The starting design is a 73-residue minibinder that lies against probable maleylacetoacetate isomerase 2 of Drosophila melanogaster, mainly through its third and fourth helices. All structures and binding effects described here are computed, not measured.

Target sequence: MSTNLCPNASSSDIQPILYSYWRSSCSWRVRIAMNLKEIPYDIKPISLIKSGGEQHCNEYREVNPMEQVPALQIDGHTLIESVAIMHYLEETRPQRPLLPQDVHKRAKVREIVEIICSGIQPLQNLIVLIHVGEEKKKEWAQHWITRGFRAVEKALSTSAGKYCVGDEISMADCCLVPQVFNARRFHVDLRPYPIILRIDRELESNPAFRAAHPSNQPDCPPELPNK

Starting binder sequence: MKTFKEIMREFAESVLKSGLNDKSIKKFFKKAKKELKENGSSKEELKALQVVYNYLDFEGDMFILKEVLNEYK

Predicted complex (target, then binder):
Amino acid sequence: MSTNLCPNASSSDIQPILYSYWRSSCSWRVRIAMNLKEIPYDIKPISLIKSGGEQHCNEYREVNPMEQVPALQIDGHTLIESVAIMHYLEETRPQRPLLPQDVHKRAKVREIVEIICSGIQPLQNLIVLIHVGEEKKKEWAQHWITRGFRAVEKALSTSAGKYCVGDEISMADCCLVPQVFNARRFHVDLRPYPIILRIDRELESNPAFRAAHPSNQPDCPPELPNK
Amino acid sequence: MKTFKEIMREFAESVLKSGLNDKSIKKFFKKAKKELKENGSSKEELKALQVVYNYLDFEGDMFILKEVLNEYK
């Protein structure tokens, strides 16, 4: 007889908001993780080129003092740094885990994550390439990606099953796929890394990974004309 | 006198037409920057050109041309 007419939609103003740029590999990691965990979220696009980079505006600096994407507003908090965000999601939404329960497998996942997220991507970041300069930028990026992928490939030779660590998708897979895209952007020869390539191809058709792909983001522009 | 949008589009189109070689990218960047300065463009407009150049030149990423053409159509 009595009904509550107050819709939950007004109380859902706290639905997670991911500040994301479609081509950002770090934003991509978080999109994959949230999709795999089936966490609904809104994308708030931050253009890294519009107006000289929207991440530098006063409003966004209050969201992320690093002036970078991603940032995640979730559970009344603002979180920054893609790996920290993914661990928060793992600790608060454990139902669809991205870390295996076996502690040795968990360590292998974390090793691969850290090789990529501490040992590869930061060294090929635009800020670093500008500092290195035009003459050295290509060799620099290729060097650090190649060095890191050699280590990842060796780790995968013992850890990999269907995915980076065994047969369950993990946080390592969330980091690997965006890093393979970066490697192709910098024209790294990937033929020495057959396990990396197999896993990247295996994940290509996964719905969570497809939905997170840069080409499927709301801020992805239309196709360029062919030359 | 060209508008900011026209200068940004012409930059992206010129690079696309000539290919992604460093010499041509830098040549067209210098031309666009000069035109913006002559038009009295704001600090934000000059920074927008600089950011596009940095992504294009340092990352060699032709997807940036796609974004510029969409943004400044």

Binder helix 3 runs from the target loop around I49 to a hydrophobic patch formed by target L126, L129 and I130, bordered by E134 and K137. Binder E59 and D61 pair with target R23, while helix 4 meets target Y21, W22 and the loop from P221 to L224. Each mutant is made from the best design so far, termed the baseline, and compared with it.

The first mutant changes N to I at position 54, where the asparagine rests against target L126 and I130. Our model suggests that this leaves recognition of the target about the same. The binder shifts, and I54 meets target L126, L129 and K137, apparently trading contacts without net benefit. The starting design remains the baseline.

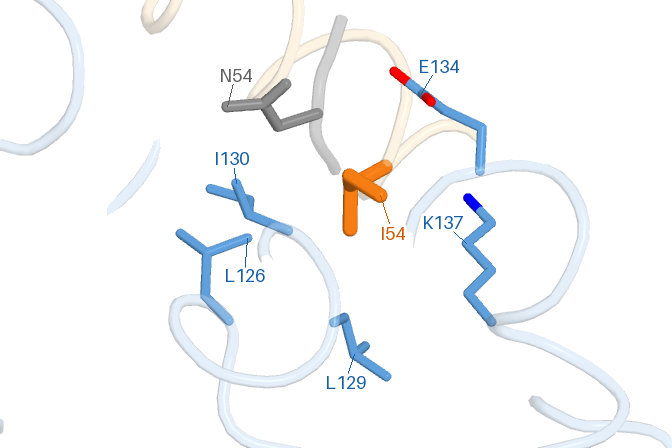
N to I at position 54 with target L126, L129, I130, E134 and K137, showing the old side chain in gray, the new one in orange and target residues in blue. In every panel, a dashed line is a polar contact in that particular model; only those that persist from model to model count as bonds in the text.

The next substitution is V to M at position 51, which contacts target I49 and G52. Bearing it, the binder is predicted to bind with essentially unchanged strength. No reliable pose is available to explain this, and valine stays.

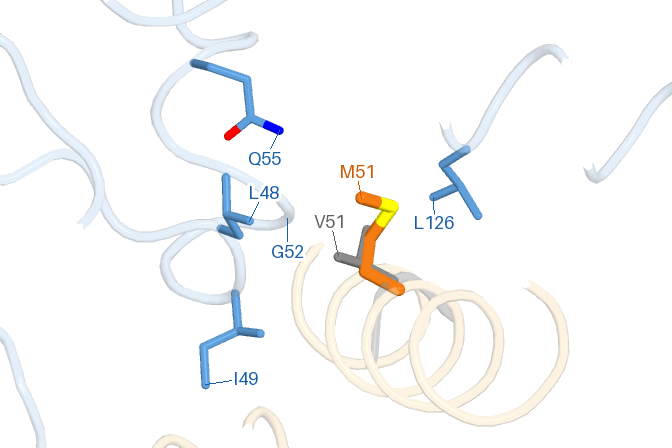
V to M at position 51, with target L48, I49, G52, Q55 and L126.

Another mutant combines A to L at position 48, F to I at 58, D to W at 61 and K to D at 66. In the baseline, A48 touches target S51, F58 covers the hydrophobic patch, D61 pairs with target R23, and K66 lies along target P221, E223 and L224. If we introduce these substitutions, we expect looser binding. The pose is uncertain. Losing an aromatic ring, removing a salt bridge or placing an acid near target E223 could each contribute, and none of the changes is kept.

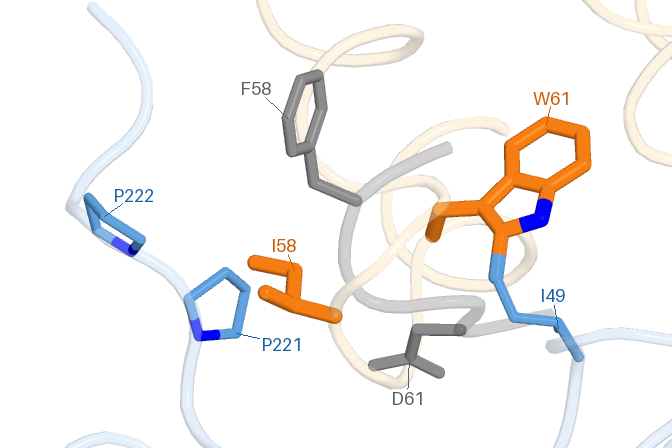
F to I at position 58 and D to W at 61, with the old binder overlaid on the new pose beside target I49, P221 and P222.

V to N at position 52 replaces a side chain that leans on target I49. Introduced into this binder, it is a predicted improvement for binding, and the mutant becomes the baseline. N52 only grazes target I49, so its own contacts do not explain the gain. Elsewhere, binder E59 and E67 gain hydrogen bonds to target R23 and S47, respectively, and binder I64 meets target R23, suggesting that the interface settles differently.

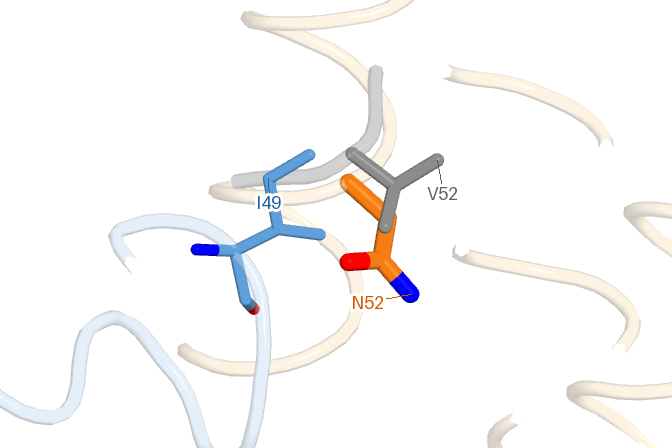
V to N at position 52, with target I49.

Y to H at position 55 is then paired with K to R at 66. The tyrosine sits among target L48, I49 and L126, and the lysine touches target P221. Compared with the baseline, this binder shows a computed loss of affinity and is set aside. H55 hydrogen-bonds to the backbone of target L48 and still touches target I49 and L126, while R66 adds target L224 and a salt bridge to E223. The smaller, more polar ring may cover this nonpolar surface less well, although the two effects are not separated.

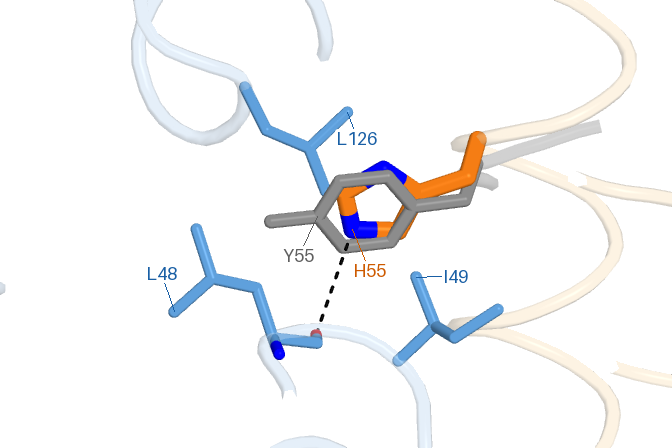
Y to H at position 55, with target L48, I49 and L126.

The following mutant carries N to E at position 54 and D to M at 57. N54 contacts target L126 and I130, while D57 pairs with target K137 but lies near the like-charged target E134. Our model suggests that the pair enhances recognition, and both enter the baseline. E54 keeps the asparagine's contacts, and M57 rests on target E134 with a backbone hydrogen bond to K137. Binder E59 also gains contact with target L126. Relief of charge repulsion is a plausible cause, but neither substitution is tested alone.

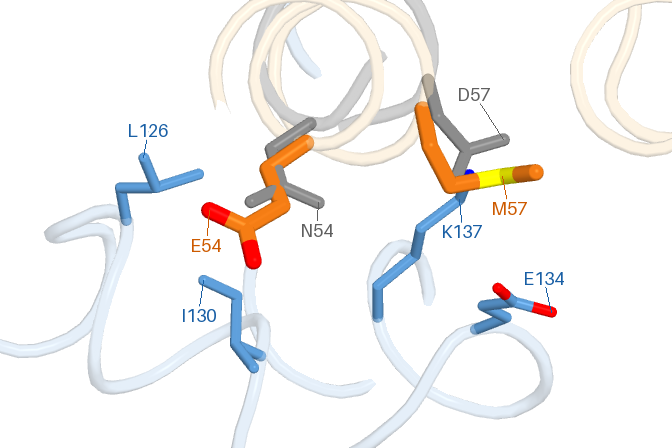
N to E at position 54 and D to M at 57, with target L126, I130, E134 and K137.

L to F at position 16 comes with E to L at 71. L16 has no stable target contact, and E71 lies against target K50. Bearing both, the binder is expected to bind about as strongly as before, so the baseline stands. F16 reaches target L224, and L71 touches target I49 and K50. Loss of the hydrogen bond from binder E67 to target S47 may offset the added packing.

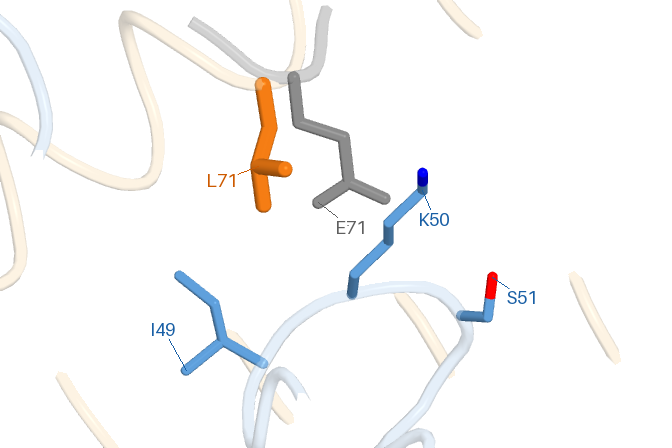
E to L at position 71, with target I49, K50 and S51.

A to I at position 48 enlarges a residue that only brushes target G52. If we introduce it, we expect steady binding. I48 reaches target S51, while binder E54 and E59 lose contact with target L126, possibly an even exchange. Alanine is retained.

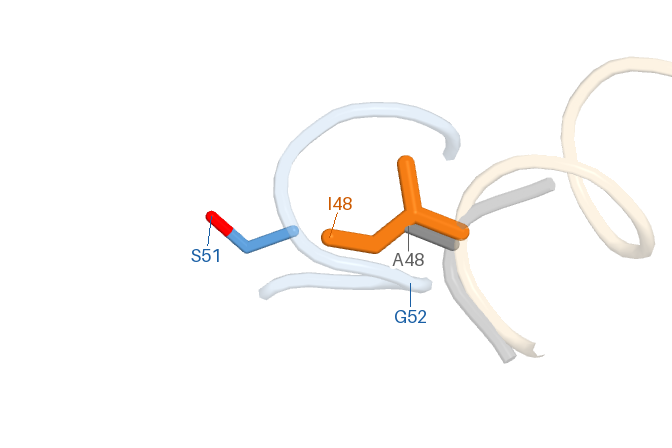
A to I at position 48, with target S51 and G52.

The next mutant has K to S at position 47 and F to H at 58. K47 makes only glancing contact with target G52, whereas F58 spans target L126, L129, I130, G133, E134 and K137. Introduced together, these are a predicted setback for binding and are dropped. S47 has no stable partner, and H58 leaves the hydrophobic patch, touching target K137 and F186. Losing phenylalanine's broad nonpolar contact is the likelier cause, though position 47 may contribute.

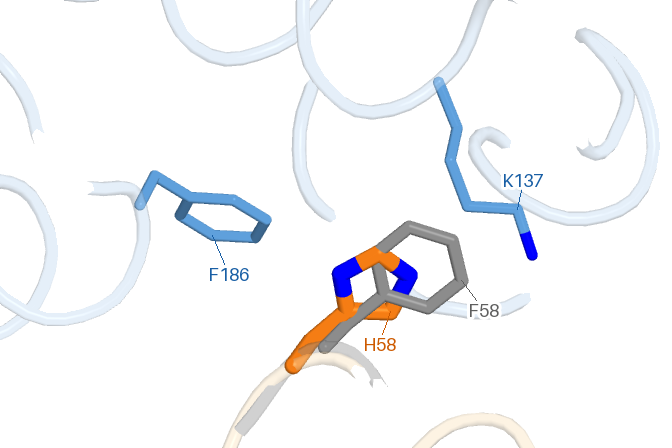
F to H at position 58, with the old binder overlaid on the new pose beside target K137 and F186.

A further mutant combines N to F at position 52, F to E at 58, V to Y at 68 and E to W at 71. N52 and V68 skim target I49, F58 covers the hydrophobic patch, and E71 meets target K50. Compared with the baseline, this binder shows a large predicted loss of affinity and is discarded. It cannot be placed with confidence. A carboxylate would suit the patch poorly, but the new aromatic side chains could also crowd the loop around target I49.

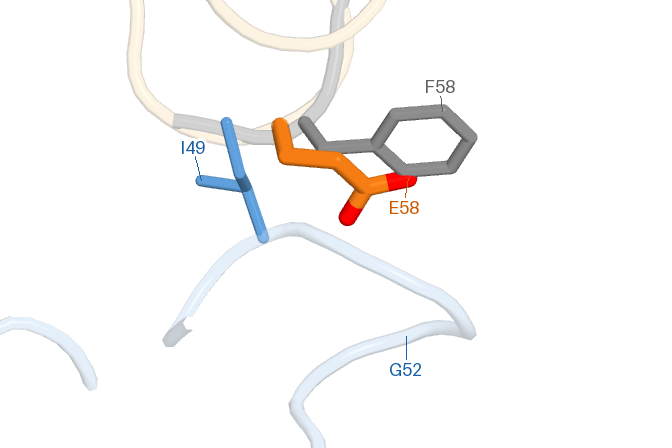
F to E at position 58, with the old binder overlaid on the new pose beside target I49 and G52.

D to E at position 22 accompanies M to E at 62. D22 forms a salt bridge with target K137, and M62 scarcely reaches target L224. Our model suggests that the pair has little effect on recognition, and neither is kept. E22 preserves its bridge, and E62 contacts target L224 and pairs with K227. Binder K66 loses its bridge to target E223, which may cancel the benefit.

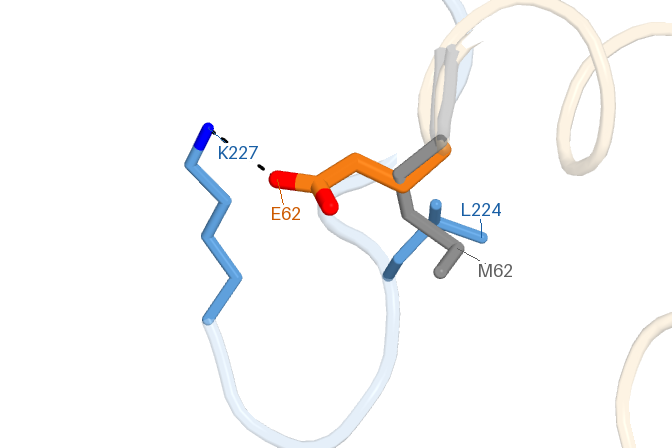
M to E at position 62, with target L224 and K227.

E to Q at position 71 removes a charge beside target K50. Bearing this substitution, the binder has much the same modelled binding strength. Q71 rests on the same lysine, suggesting that the charge matters little here. The baseline is unchanged.

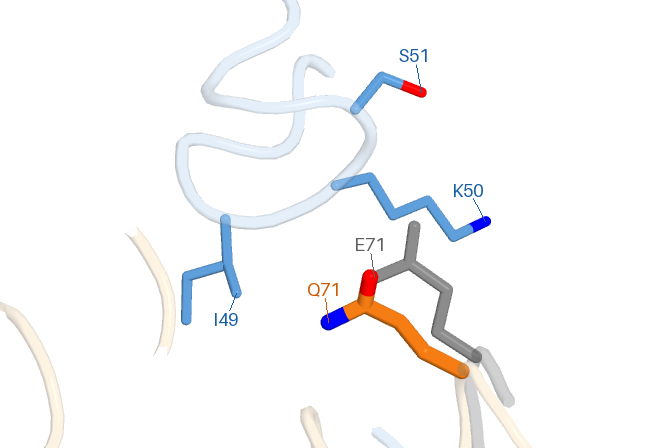
E to Q at position 71, with target I49, K50 and S51.

Another mutant joins Y to F at position 55, F to E at 63, K to R at 66 and E to Q at 71. Y55 contacts target L48, I49 and L126, and F63 touches target W22. K66 lies on target P221 and L224 and pairs with E223, while E71 meets target K50. If we introduce this set, we expect tighter binding, and it becomes the baseline.

F55 and Q71 keep their predecessors' contacts. E63 still touches target W22 and adds a salt bridge to R23, while R66 extends along target P221 to L224 and hydrogen-bonds to the backbone of P222. These polar additions may explain the gain, but neither is isolated. Arginine at 66 also appears in the less favorable H55 mutant, so it does not guarantee improvement.

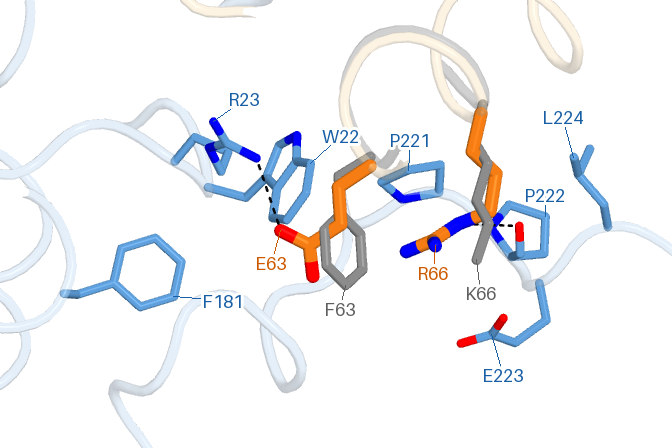
K to R at position 66 and F to E at 63, with target W22, R23, F181, P221, P222, E223 and L224.

M to E at position 62 is then made alone, replacing a methionine that now has no stable target contact. Introduced into this binder, it is predicted to be neutral for binding and is not adopted. E62 only grazes target K227, and binder R66 loses its salt bridge to target E223. As before, an acid here seems to offer no net advantage.

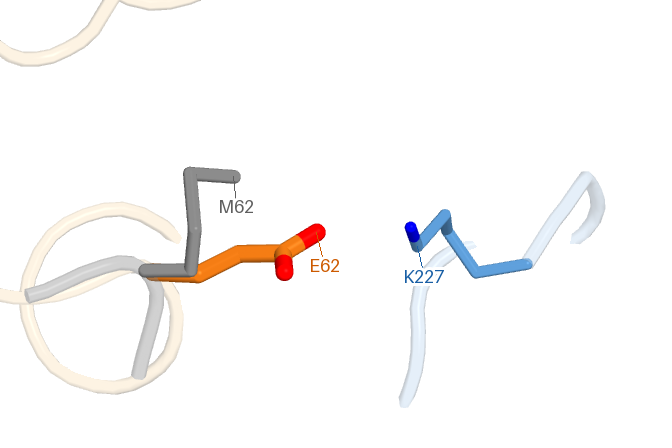
M to E at position 62, with target K227.

The best design therefore carries V to N at position 52, N to E at 54, Y to F at 55, D to M at 57, F to E at 63, K to R at 66 and E to Q at 71. Its predicted binding is far better than that of the starting design, with moderate confidence in the modelled interface.

Final binder sequence: MKTFKEIMREFAESVLKSGLNDKSIKKFFKKAKKELKENGSSKEELKALQVNYEFLMFEGDMEILREVLNQYK

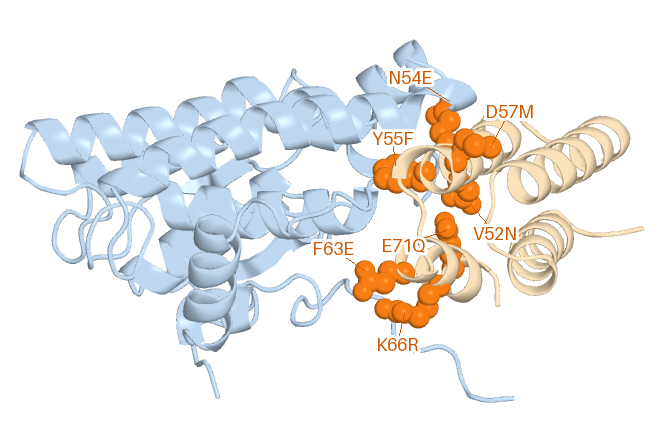
The final complex, with the target in pale blue, the binder in pale orange and side chains that differ from the start as orange spheres.

For this target, the predictions favor a nonpolar center on binder helix 3, with phenylalanine at 58 over target L126, L129 and I130, and phenylalanine or tyrosine at 55 against target L48, I49 and L126. Nearby, they prefer asparagine to valine at 52, and uncharged methionine at 57, beside target E134, together with glutamate at 54. Around this center they favor complementary polar groups: acids at binder 59, 61 and 63 near target R23, glutamate at 67 hydrogen-bonding to target Y21 and W22, and arginine at 66 along the target loop containing E223.

The substitutions at binder positions 48, 51, 62 and 71 that are tested alone bring no predicted gain. The changes to avoid are replacing F58 with a smaller or polar residue and, more tentatively, placing histidine at 55, although both cautions rest on mutants with more than one substitution.